Researcher: How does a small helical binder grip an oily surface ringed by charges of both signs? That is the problem at this site on ISPsy9 transposase OrfB, from Gammaproteobacteria.

Target: MKASFAAFLKSIERLDLLVKKKLKDALREAGLLEQVARCQAVEGIGFLTATALVMAYSRGDFNSSDSYIAFLGMDLRVTDSGQKNGRRSLTKRGCSEIRRLLHNAAMSASRTSAWKEFYNHHRSRGKATTEVLVMLARKLARVAFALMKNQSEYQPRGSVMA

Starting binder: QDEEADESFQEAKQEFDRLVKQFEKPSKAYDSKLLDRLREAARGLSSADSELESSSSSSASESIDDFLRLFFFYSRIRDEFEKILSLQ

Modeller: It must bury the oily side chains while accommodating the charges. All structures and outcomes here are computed, with nothing measured.

Researcher: What does swapping binder Phe9 to Ser do, in helix 1?

Modeller: It is predicted to be deleterious. Phe9 lies against target Lys22, and with serine no reliable binding mode emerges, perhaps because hydrophobic bulk is lost.

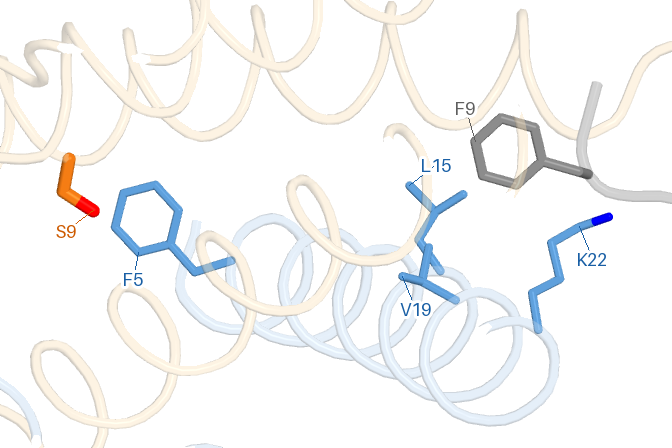
Phe9 to Ser overlaid on the earlier pose near target Lys22, with the old side chain gray, the new orange and target residues blue. In every panel, a dashed line is a polar contact in that particular model; a bond that most other predictions lack is treated as absent in the text.

Researcher: And Ser63 to Arg, in helix 3?

Modeller: That ranks higher and becomes the running best. Serine has no stable partner, whereas the long, positive arginine reaches target Glu29. This salt bridge probably explains the gain.

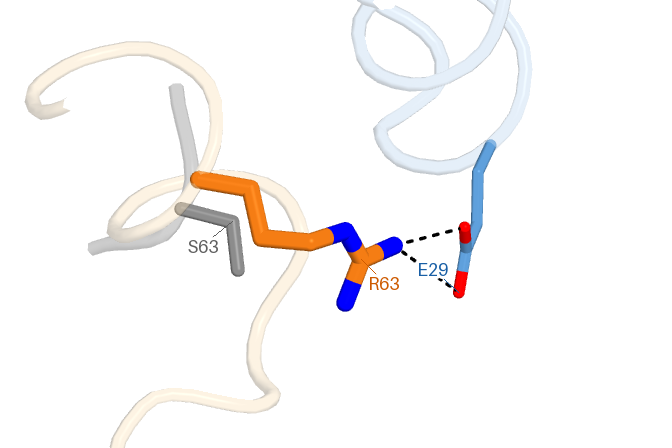
Ser63 to Arg beside target Glu29.

Researcher: What about Asp6 to Ser and Glu11 to Phe in helix 1, with Arg78 to Ala in helix 3?

Modeller: The variant scores far below the running best and cannot be placed with confidence. Asp6 and Glu11 pair with target Lys22 and Arg14, so losing their charges may hurt. Arg78, which touches target Leu9, shrinks too, so blame is unclear.

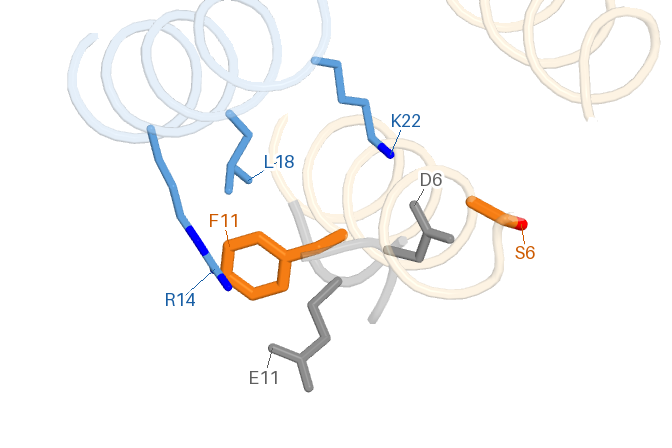
Glu11 to Phe and Asp6 to Ser overlaid on the earlier pose near target Arg14 and Lys22.

Researcher: Arg78 to Lys alone?

Modeller: That is predicted to be neutral and is not kept. The side chain stays positive, shifting from target Leu9 to Glu13.

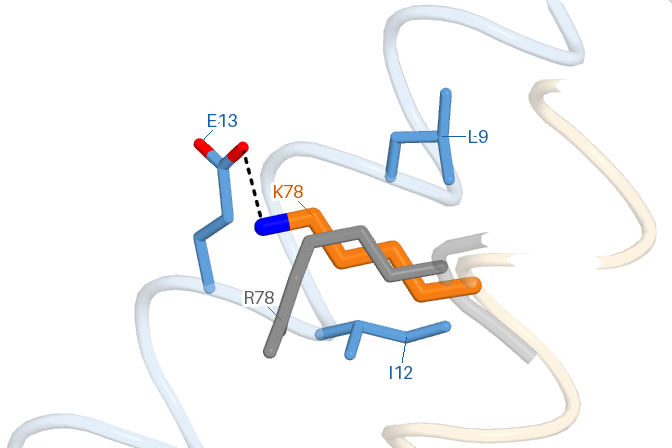
Arg78 to Lys near target Leu9, Ile12 and Glu13.

Researcher: How does Phe67 to Tyr fare, in helix 3?

Modeller: It ranks about level, so phenylalanine stays. Either ring meets target Lys22 and Leu23, and tyrosine trades target Val19 for Ala26, suggesting room for a hydroxyl.

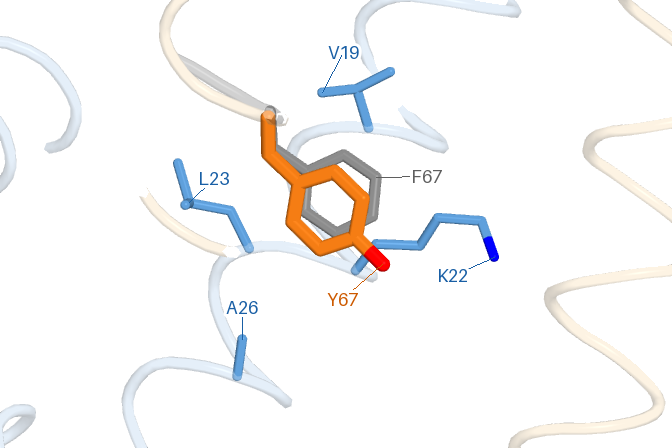
Phe67 to Tyr among target Val19, Lys22, Leu23 and Ala26.

Researcher: Take loop Ala29 to Ile, with Leu68 to Ile and Ile84 to Tyr in helix 3.

Modeller: A weaker binder is expected, and its placement is uncertain. Ala29 has no regular partner, but Leu68 rests on target Thr51 and Met55, and Ile84 on target Phe5. Earlier branching at 68 or extra bulk at 84 could spoil the fit.

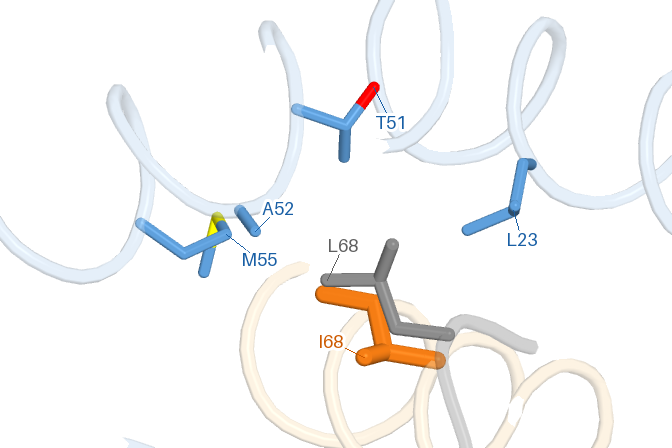
Leu68 to Ile near target Thr51 and Met55.

Researcher: Phe73 to Leu, also in helix 3?

Modeller: The predicted effect is neutral, and the swap is dropped. Neither side chain engages the target consistently. Binder Glu62 gains a salt bridge to target Arg88, without apparent benefit.

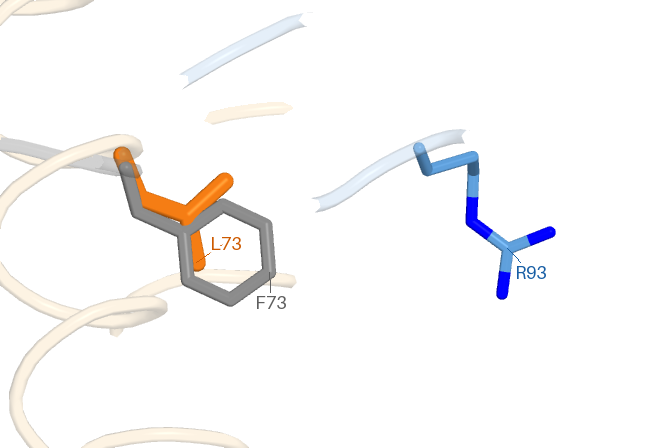
Phe73 to Leu near target Arg93.

Researcher: Suppose helix 1 takes Phe9 to Leu and Val20 to Phe, and helix 3 takes Phe81 to Leu.

Modeller: This variant ranks far higher and is the new running best. Leu9 keeps target Lys22 and exchanges target Leu15 for Val19. Phe20 offers a ring to target Phe8, which valine already touches, and Leu81 retains target Phe5, Phe8 and Leu9. A snugger hydrophobic fit is plausible, but no single swap can be credited.

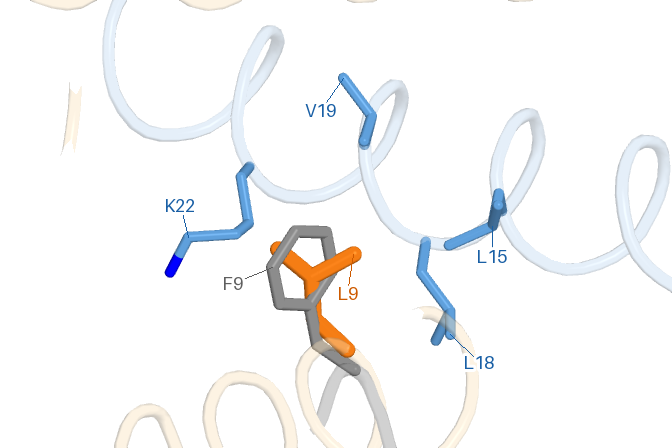
Phe9 to Leu near target Leu15, Val19 and Lys22.

Researcher: What of Ala12 to Tyr in helix 1, with Arg63 to Thr and Leu81 to His?

Modeller: The combination is predicted to be strongly deleterious, with no dependable docking. Threonine cannot form the bridge to target Glu29, histidine brings polarity to an oily patch, and tyrosine may crowd target Arg14 and Leu15, where alanine fits.

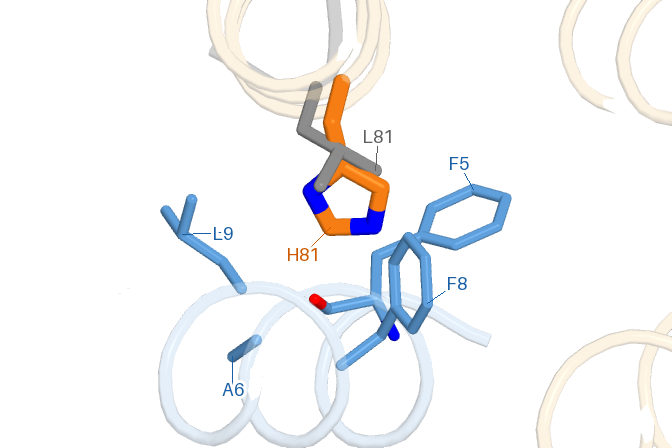
Leu81 to His near target Phe5, Phe8 and Leu9.

Researcher: Consider loop Ser27 to Gln, with Tyr74 to Phe and Arg78 to Leu in helix 3.

Modeller: It scores far below the running best. Ser27 only grazes target Met1, and glutamine finds no lasting partner. Position 74 loses target Ile12. Leu78 picks that up but forfeits the salt bridge that Arg78 now makes with target Asp16, a likely cost.

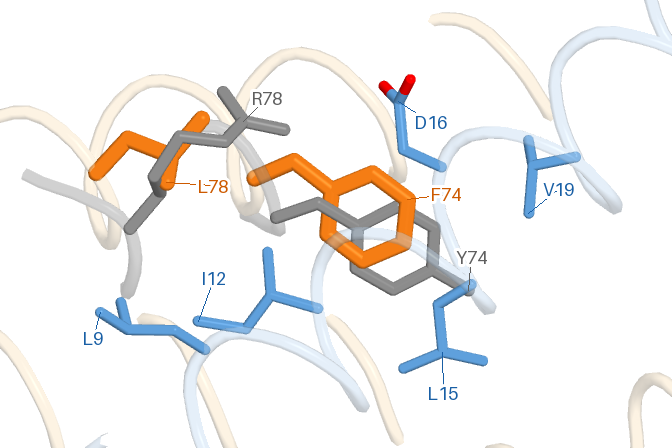
Tyr74 to Phe and Arg78 to Leu near target Ile12 and Asp16.

Researcher: And Ser27 to Ile, Phe72 to Leu in helix 3, and Arg78 to Glu?

Modeller: Expect a much weaker binder, by the predictions. Ile27 gains target Phe5 and Phe8, and Leu72 keeps target Glu97 and Leu101. Glu78, however, puts negative charge beside target Asp16, probably replacing attraction with repulsion.

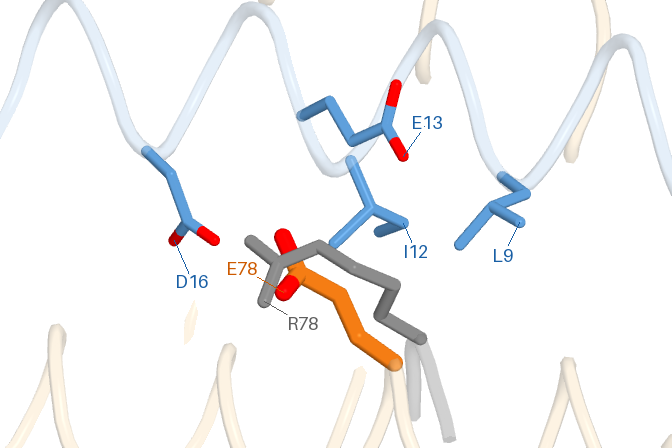
Arg78 to Glu near target Ile12, Glu13 and Asp16.

Researcher: How about Ala12 to Tyr and Phe16 to Leu in helix 1, plus loop Tyr30 to Phe?

Modeller: That ranks far lower. Tyr12 loses target Arg14 and meets target Ser11 and Ile12, while Leu16 keeps target Phe8 but loses Ile12 and Leu15. Position 30 keeps its partners, so disturbed helix 1 packing seems the likelier cause.

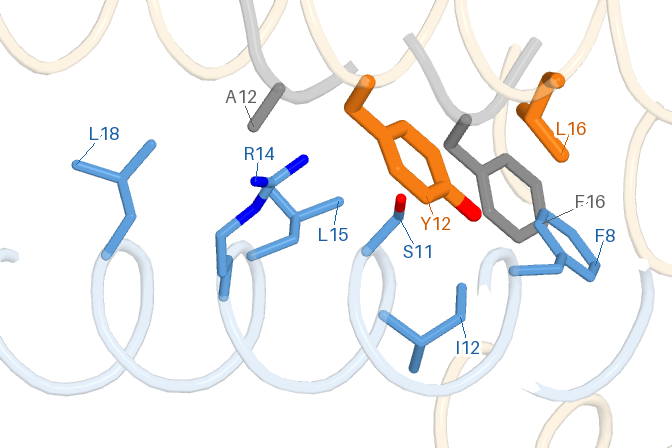
Ala12 to Tyr and Phe16 to Leu near target Phe8, Ile12 and Leu15.

Researcher: Asp6 to Asn, Ala12 to Met and Leu68 to Glu?

Modeller: Together they are predicted to be highly deleterious, leaving no trustworthy complex. Asparagine removes the charge facing target Lys22, methionine enlarges position 12, and glutamate could bury an unpaired charge against target Thr51, Ala52 and Met55.

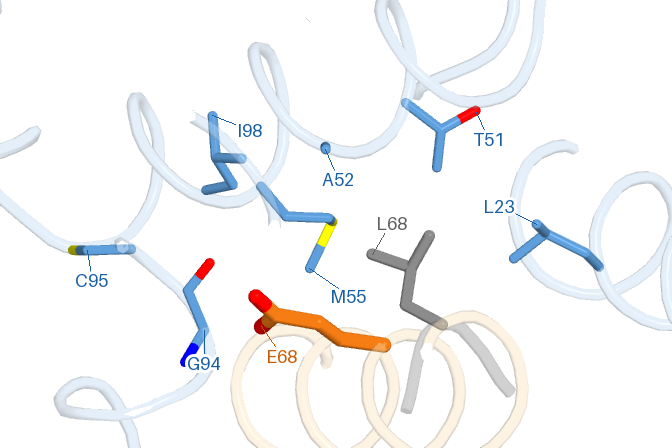
Leu68 to Glu overlaid on the earlier pose near target Thr51, Ala52 and Met55.

Researcher: What happens with Leu19 to Arg in helix 1, Phe67 to Ser and Tyr74 to Gly?

Modeller: The variant is expected to be a far weaker binder. Arg19 brings charge to target Ala7 and Phe8. Ser67 keeps only target Leu23, and Gly74 loses target Leu15 and Val19. Removing both rings probably hollows the interface, and glycine may loosen the helix.

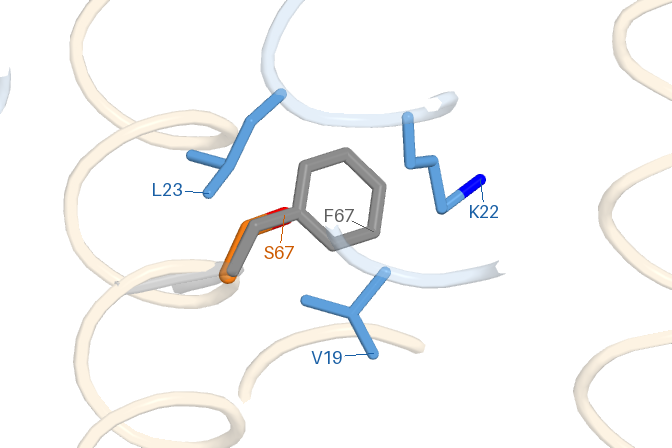
Phe67 to Ser near target Val19, Lys22 and Leu23.

Researcher: And Tyr30 to Ile, Tyr74 to Ile and Arg78 to Lys?

Modeller: This scores above the running best and replaces it. Ile30 lets go of target Met1 and Phe5, Ile74 preserves the packing on target Ile12, Leu15, Asp16 and Val19, and Lys78 keeps the Asp16 bridge. Binder Phe72 and Asp79 gain hydrogen bonds with target Arg100 and Asn104, respectively. These may help, though the contacts single out no swap.

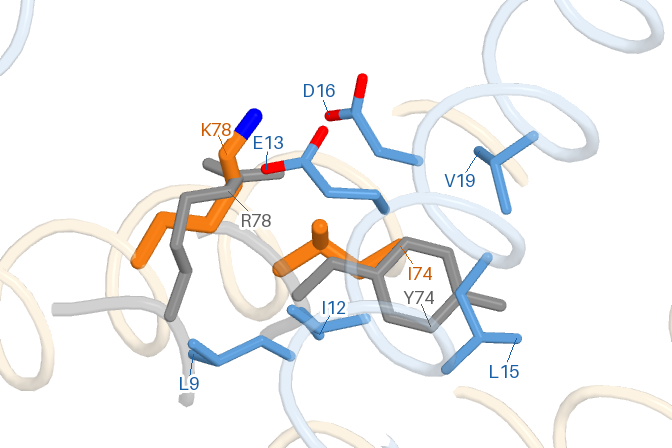
Tyr74 to Ile and Arg78 to Lys near target Ile12, Leu15, Asp16 and Val19.

Researcher: Which design is best overall?

Modeller: That last variant, which ranks far higher than the start and has a confidently predicted interface. It carries Leu9, Phe20, Ile30, Arg63, Ile74, Lys78 and Leu81.

Final binder: QDEEADESLQEAKQEFDRLFKQFEKPSKAIDSKLLDRLREAARGLSSADSELESSSSSSASERIDDFLRLFFFISRIKDELEKILSLQ

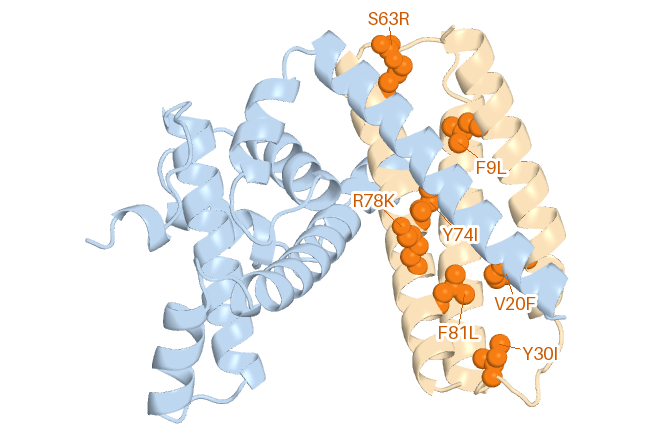
The final complex, with the target pale blue, the binder pale orange and changed side chains as orange spheres.

Researcher: So what does this target want?

Modeller: The predictions favor hydrophobic side chains on two helices. Binder Phe16, Leu19, Phe20, Phe23 and Leu81 surround target Phe8, while binder Ile64, Phe67, Leu68, Phe71, Phe72 and Ile74 cover the surface around target Val19, Leu23 and Met55. At the rim, they favor positive residues at binder 63 and 78, facing target Glu29 and Asp16, and an acid at binder 6, facing target Lys22.

They argue against serine at binder 9. More tentatively, since these swaps come in groups, they disfavor enlarging Ala12, shrinking Phe16, stripping bulk from 67 and 74, removing the positive charge at 78, and putting polar or charged groups at 19, 68 or 81.